User: The target is an HTH LytTR-type domain-containing protein from Lachnospiraceae.

Target sequence: MRRNRQLFINTRNRGITIDADKILYIESVSRKVKIHTMQEIVEAYAALGELERQLGGSFYRCHRGYLVNMAHIREYKSDCITLTGGDTVYLTKKKYGEFVNTYMWYLQNGGAFSV

Starting minibinder: MSDEERIERFLRALRRRFDSAQIVVELAFYKFAAVYRQDPERGKRYGRLLIRALRRYFSEEEIREAAEMLLEYGLRGPGDEEMRRYLKSLVN

Computed backbone of the complex, before any changes:
């Protein structure tokens, strides 16, 4: 059972549930987050750090304003990460080495590879 | 299974997922670093085998550029100086 694989969010008028596997990345904008999914963008009042703790292991905080789902990384460069669908998020040079190491671990431990 | 066989399987898996030489080679060098940190002598042997395998798929320039990016922005832990020097020697 993958109960932690779903994010429940209260919006202004209703609660909604988002499958974590569908989330590409989350960005912080003022007091809200924009949750970018494969199909739509969901806005909610939430702190990015709280969502990071709730979502866990496949999500990487590449920037104070961005949380990316490593399952959906298509490519990366020294200054950005590109998600499926083509959107990019900023990656600082200071975090580049940490990111590559984290992503290598992710891929080895269940993201894509067994050696 | 030999280290040569492990390396080939690993590179095949990476190449299936990524078209970018920089990504494949960088991830391979992070694996090399992990082996080297556990056992420098095995790490040196692994590094030689890895470079030979990478050359089957990537140009010398692609390999060198990926290593230089990684050395500039990563592999800077305590005690990594010998490993960093060895990696530079492998790609030049």
């Amino acid at each position: 059972m993958r109960r932690n694989r779903q994010l429940f969010i209260n919006t202004r008028n209703r609660g909604i549930t988002i499958d974590a596997d569908k989330i590409l990345y989350i960005e912080s904008v003022s007091r809200k987050v924009k949750i970018h999914t494969m199909q739509e963008i969901v806005e909610a009042y939430a702190a990015l750090g709280e969502l990071e703790r709730q979502l866990g292991g496949s999500f990487y905080r590449c920037h104070r304003g961005y949380l990316v789902n490593m399952a959906h990384i298509r490519e990366y460069k020294s200054d950005c990460i590109t998600l499926t669908g083509g959107d990019t998020v900023y990656l600082t040079k200071k975090k580049y080495g940490e990111f590559v190491n984290t992503y290598m671990w992710y891929l080895q431990n269940g993201g894509a590879f067994s050696v | 299974m030999s280290d040569e066989e492990r390396i080939e399987r690993f590179l095949r898996a990476l190449r299936r997922r990524f078209d970018s030489a920089q990504i494949v080679v960088e991830l391979a060098f992070y694996k090399f670093a992990a082996v080297y940190r556990q056992d420098p002598e095995r790490g040196k042997r692994y590094g030689r085998l890895l470079i030979r395998a990478l050359r089957r798929y990537f140009s010398e320039e692609e390999i060198r550029e990926a290593a230089e990016m990684l050395l500039e922005y990563g592999l800077r832990g305590p005690g990594d100086e010998e490993m960093r020097r060895y990696l530079k020697s492998l790609v030049n």

Reply: All structures and outcomes here reflect how a prediction sees the interface, and none is a laboratory measurement.

User: What does R76K do to the binder?

Reply: It is computed to be strongly favorable and becomes the running best. Neither arginine nor lysine at this loop position keeps contact with the target, so any effect is probably indirect. Elsewhere, binder Lys31 gains packing against target Met104 and Gln108, and binder Glu26 against target Val100, while binder Arg17 and Met69 lose some.

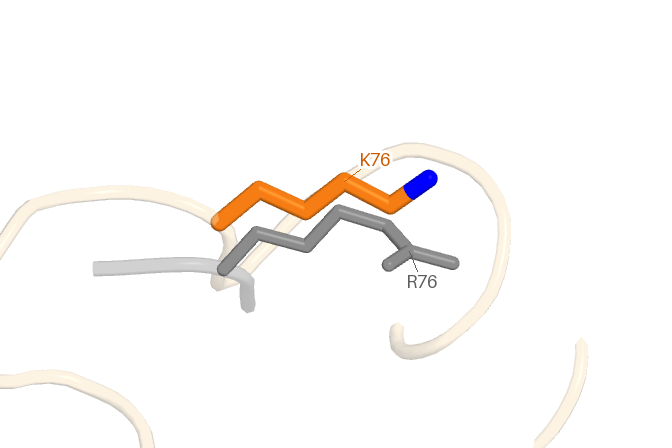
R76K, with no target residue close enough to draw; close-ups show old side chains in gray, new ones in orange and target residues in blue. Dashes in these pictures mark polar contacts in a single prediction; the text counts only contacts that most of the models share.

User: What about K31A?

Reply: This substitution is expected to hurt, so Lys31 stays. In helix 2, the lysine lies against target Met104 and Gln108 and hydrogen-bonds to the latter. Alanine touches target Val115 instead, which may be a poor trade here.

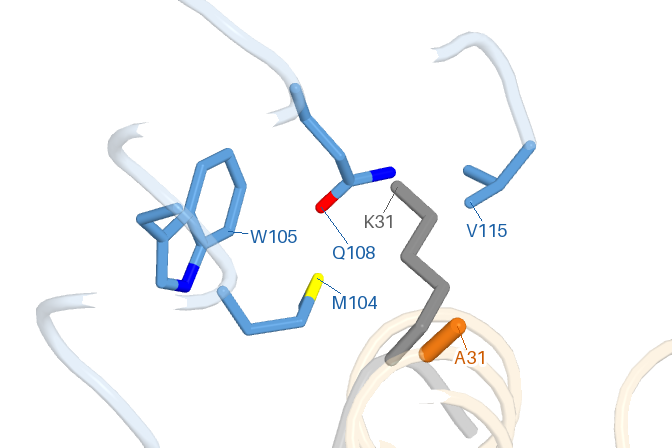
K31A with target Met104, Trp105, Gln108 and Val115.

User: And E81R?

Reply: It is computed to be very unfavorable and is dropped. Neither side chain at this helix 5 position engages the target. Binder Lys31 loses packing with target Gln108, and binder Ala34 with target Trp105, but the contacts don't show why.

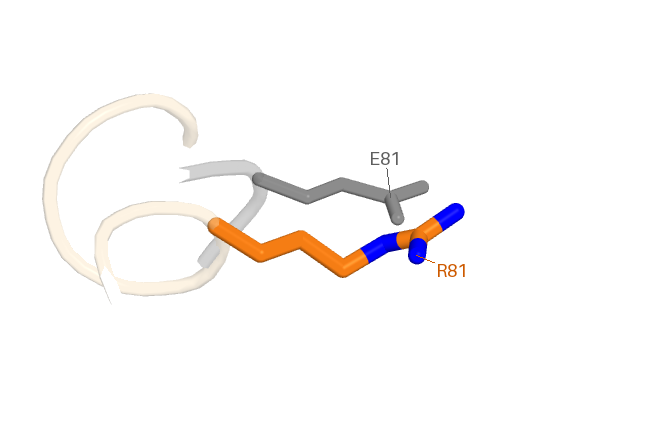
E81R, with no target residue close enough to draw.

User: How does A13M/Y30N/K31A fare?

Reply: The mutant is expected to help and becomes the running best. In helix 1, Met13 reaches target Leu107, whereas alanine touched target Phe113. Asn30 keeps the tyrosine's contacts with target Val100, Asn101 and Met104, and Ala31 retains only Met104. Binder Phe10 also moves from Phe113 to Met104, so helix 1 may sit better on this hydrophobic surface. K31A hurt alone, so its effect may depend on context.

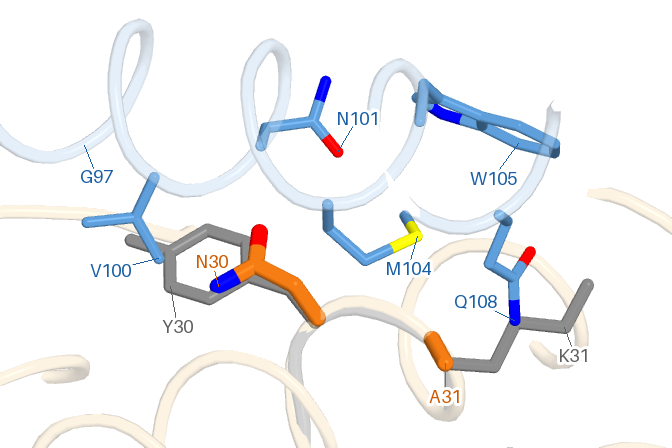
Y30N and K31A with target Val100, Asn101, Met104 and Gln108.

User: What happens with L14Y/I23R/Y73I?

Reply: It is expected to hurt badly and is set aside. Binder Leu14 grazed target Leu107, binder Ile23 rested on target Glu75 and Tyr76, and binder Tyr73 in helix 4 lay against target Lys93 and Tyr96. The mutant has no reliable predicted placement, so the responsible substitution is unclear.

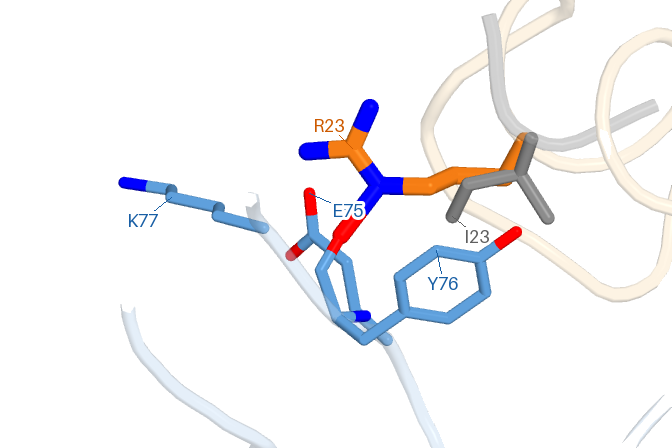
I23R with target Glu75, Tyr76 and Lys77.

User: And N30Y by itself?

Reply: It is computed to be about neutral, so Asn30 stays. Both side chains touch target Val100, Asn101 and Met104, suggesting that this site accepts either an amide or an aromatic ring.

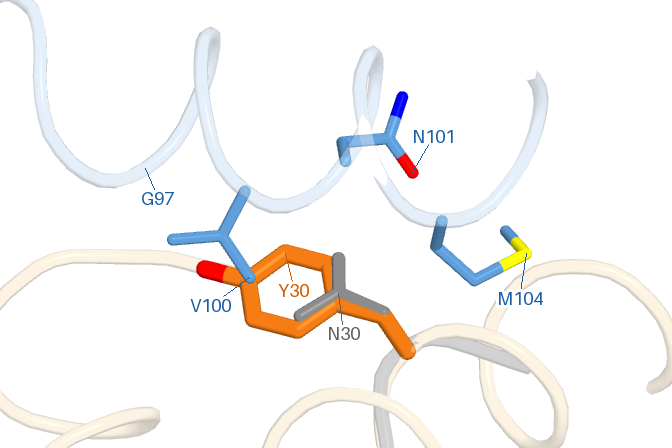
N30Y with target Gly97, Val100, Asn101 and Met104.

User: What about M13L/N30Y/F32W?

Reply: This combination is computed to be favorable and is the new running best. Tyr30 adds target Gly97 to the asparagine's contacts, Leu13 only brushes the target's Leu107 where methionine packed, and position 32 in helix 2 makes no lasting contact before or after. Since N30Y alone was neutral, the gain probably involves the other substitutions, though the contacts don't reveal how.

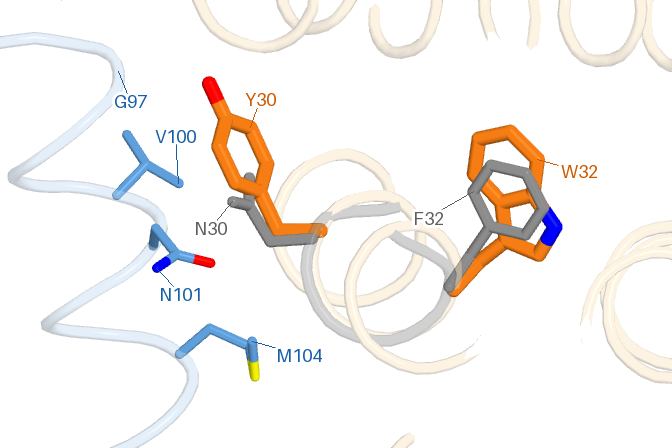
N30Y and F32W with target Gly97, Val100, Asn101 and Met104.

User: How about E26F/Y30P/Y73F?

Reply: The mutant is computed to be highly unfavorable and is not kept. Binder Glu26 hydrogen-bonded to target Tyr76 and Tyr96, which phenylalanine cannot do. Pro30 loses the tyrosine's contacts and may distort helix 2. The binder adopts a different pose, with Phe26 and Phe73 both meeting target Met104.

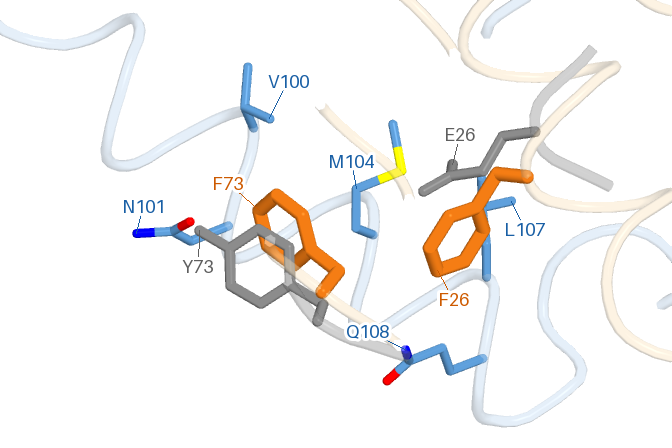
E26F and Y73F, with the old binder laid onto the new pose, near target Val100, Met104 and Gln108.

User: What does L14V/R17I/I23W do?

Reply: It is expected to hurt greatly, and no dependable pose emerges, so the running best stands. Isoleucine cannot replace binder Arg17's hydrogen bond to the backbone of target Ile73. Tryptophan may crowd target Glu75 and Tyr76, and valine shortens a side chain that skimmed target Leu107.

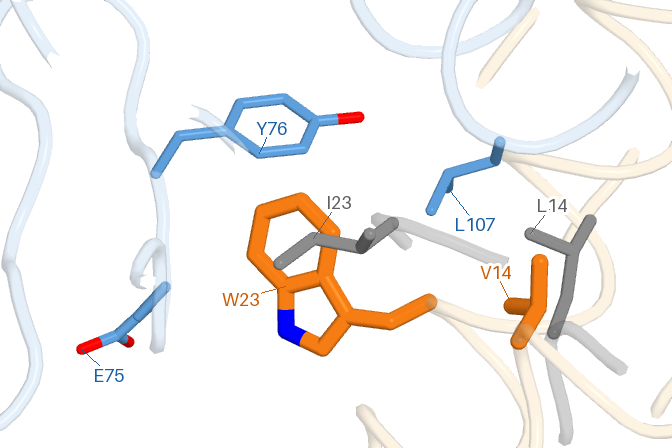
I23W and L14V with target Glu75, Tyr76 and Leu107.

User: And A21P/V25I/E81R?

Reply: It is expected to make little difference and is not adopted. None of these positions, in helices 2 and 5, holds a target contact before or after. E81R was costly earlier, so arginine there seems to depend on its surroundings.

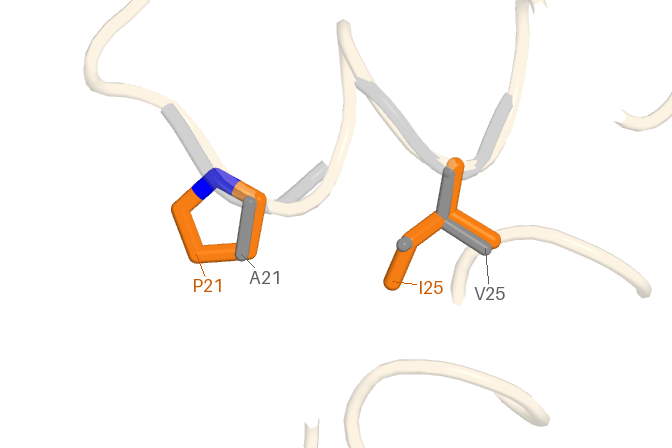
A21P and V25I, with no target residue close enough to draw.

User: What comes of F18M/I23V/Y30K?

Reply: The mutant is computed to be strongly unfavorable and is discarded. The binder's loop residue Phe18 lay against target Tyr103 and Leu107, but methionine trades Leu107 for target Arg74. Val23 loses target Glu75, and the pose shifts. Lys30 gains a hydrogen bond to target Asn101, apparently too little to offset the altered packing.

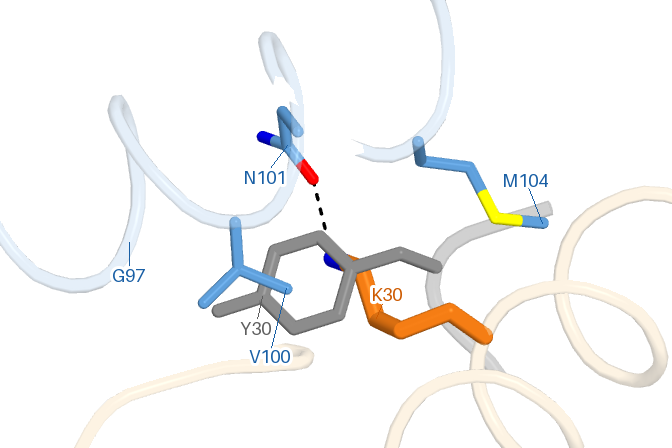
Y30K with target Gly97, Val100, Asn101 and Met104.

User: What about L27K/M69Y/Y73M?

Reply: These substitutions are expected to hurt severely and are left out. Binder Leu27 nestled against target Tyr103 and Met104, while binder Met69 and Tyr73 both touched target Tyr96. The mutant cannot be placed with confidence. Burying a charge at 27 is one plausible cause, and reshaping helix 4's contact surface is another.

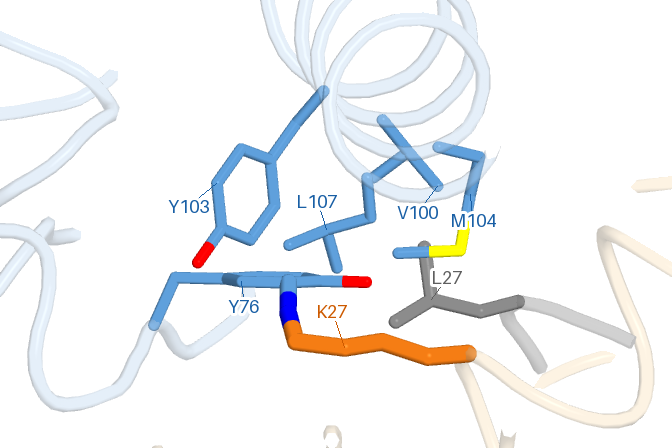
L27K with target Tyr76, Val100, Tyr103, Met104 and Leu107.

User: And F10A?

Reply: It is computed to be roughly neutral, and Phe10 stays. The ring in helix 1 touched target Met104, Leu107 and Gln108, whereas alanine meets target Phe113. Binder Arg17 gains a hydrogen bond to target Tyr103. The ring therefore seems dispensable despite its contacts.

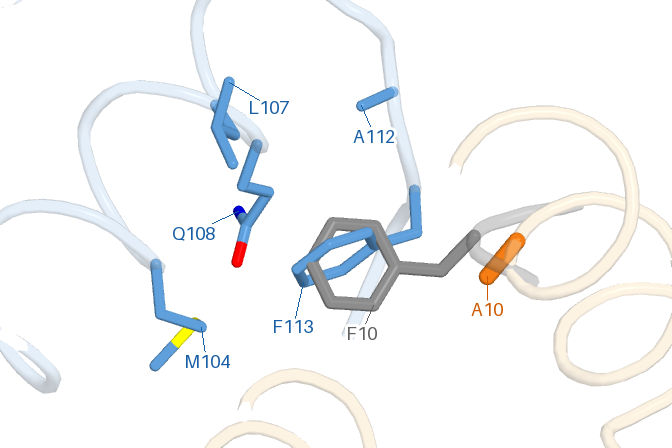
F10A with target Met104, Leu107, Gln108 and Phe113.

User: How does F18I/E26L/A31I do?

Reply: It is computed to be very unfavorable and is not carried forward. Ile18 leaves target Tyr103 and Leu107, Leu26 gives up the hydrogen bonds to the target's tyrosines for contact with target Met104, and Ile31 moves to target Gln108. The pose shifts, perhaps because neither 18 nor 26 anchors it any longer.

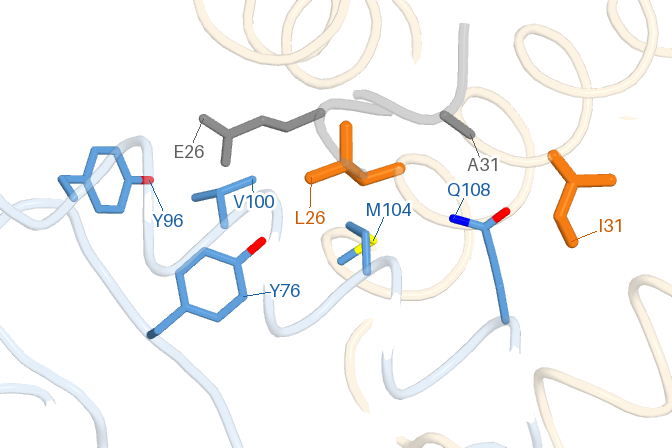
E26L and A31I with target Tyr76, Tyr96, Met104 and Gln108.

User: What about F18A/I23V/E26D?

Reply: This mutant is expected to hurt a great deal and is dropped. Asp26 keeps the hydrogen bonds to target Tyr76 and Tyr96 but loses glutamate's packing against target Tyr96 and Val100. Ala18 loses the ring's contacts, Val23 loses target Glu75, and binder Asp19 comes near that like-charged glutamate. The hydrogen bonds alone appear insufficient.

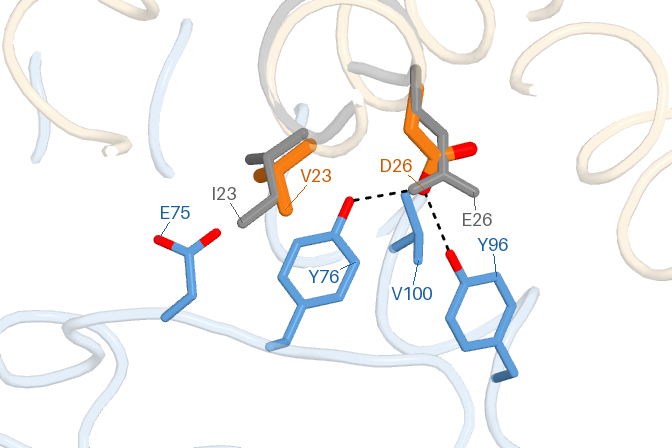
E26D and I23V with target Glu75, Tyr76, Tyr96 and Val100.

User: And L13F/M83E/Y86F?

Reply: It is expected to change little, so the running best remains. Phe13 sits more fully against target Leu107 than leucine did, with no evident benefit. Positions 83 and 86 in helix 5 form no steady target contact in either version.

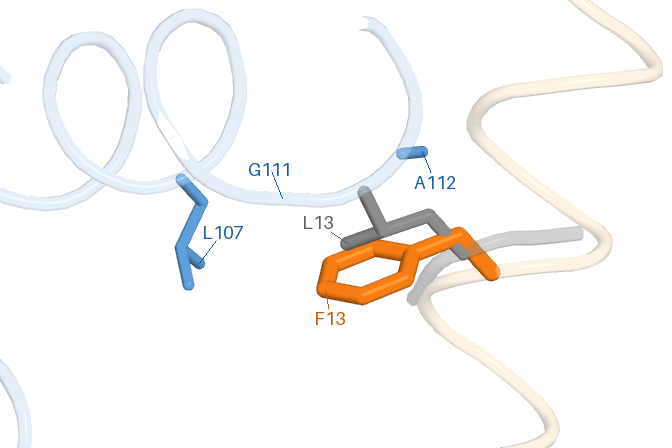
L13F with target Leu107, Gly111 and Ala112.

User: What happens with L13S/F18H/L27I?

Reply: The mutant is computed to be highly unfavorable and is not kept. His18 only grazes target Tyr103 and Leu107, Ile27 exchanges Tyr103 for Leu107, and Ser13 meets target Phe113. Looser hydrophobic packing around Tyr103 may explain the loss.

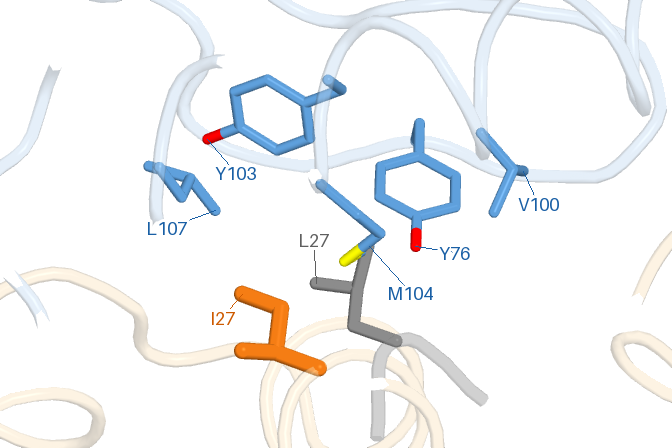
L27I with target Tyr76, Val100, Tyr103, Met104 and Leu107.

User: How about L13R/L14N/L27F?

Reply: It is expected to hurt substantially and is set aside. The polar Arg13 and Asn14 lose the leucines' light contact with target Leu107. Phe27 leaves target Tyr103 and lies against target Met104, Leu107 and Gln108. The pose shifts, possibly to accommodate the larger ring.

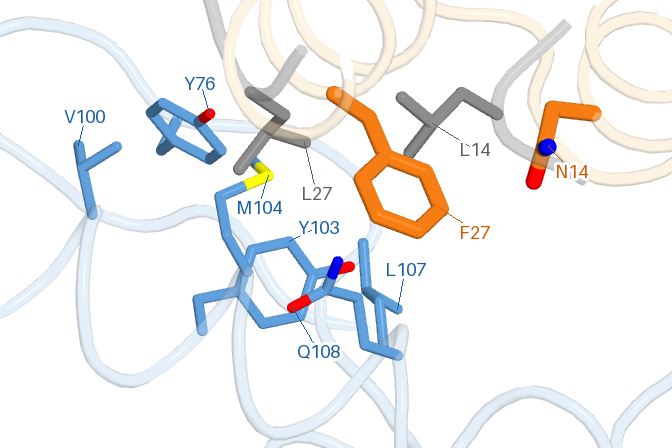
L27F and L14N with target Tyr103, Met104, Leu107 and Gln108.

User: Which design is best overall, and what does this target want?

Reply: The best carries A13L/K31A/F32W/R76K, with Tyr30 restored. It is computed to be far more favorable than the start and has a confidently predicted interface.

Final sequence: MSDEERIERFLRLLRRRFDSAQIVVELAFYAWAAVYRQDPERGKRYGRLLIRALRRYFSEEEIREAAEMLLEYGLKGPGDEEMRRYLKSLVN

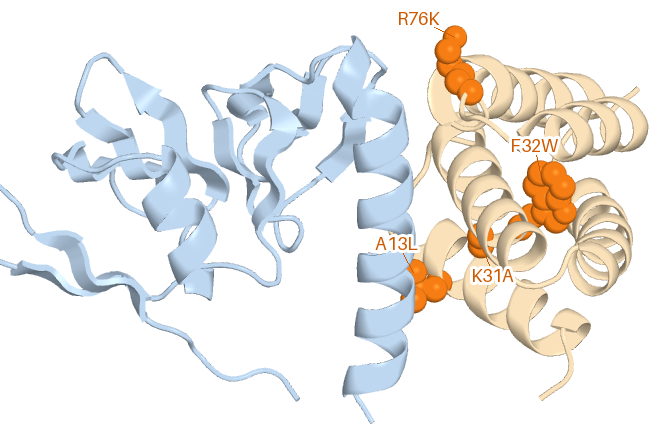
The final complex, with the target pale blue, the binder pale orange and side chains that differ from the start as orange spheres.

The predictions favor a binder whose helix 2 covers the target helix running from Tyr96 to Gln108. Binder position 26 suits glutamate, which both packs and hydrogen-bonds to target Tyr76 and Tyr96. Hydrophobic side chains of the right shape surround it: binder Phe18 and Leu27 at target Tyr103, binder Ile23 at target Glu75 and Tyr76, and binder Met69 and Tyr73 at target Tyr96. Binder Arg17 adds a hydrogen bond to the target's backbone.

The predictions disfavor shrinking binder Phe18, shortening Glu26 or removing its charge, and resizing or charging Ile23 and Leu27. Those substitutions all came in groups, so their individual costs are uncertain. There is more freedom at binder position 10, which tolerates alanine, at 13, which accepts several hydrophobic side chains, and at 30, which takes tyrosine or asparagine. Positions without target contacts also deserve care, since single substitutions at 76 and 81 are computed to have large effects.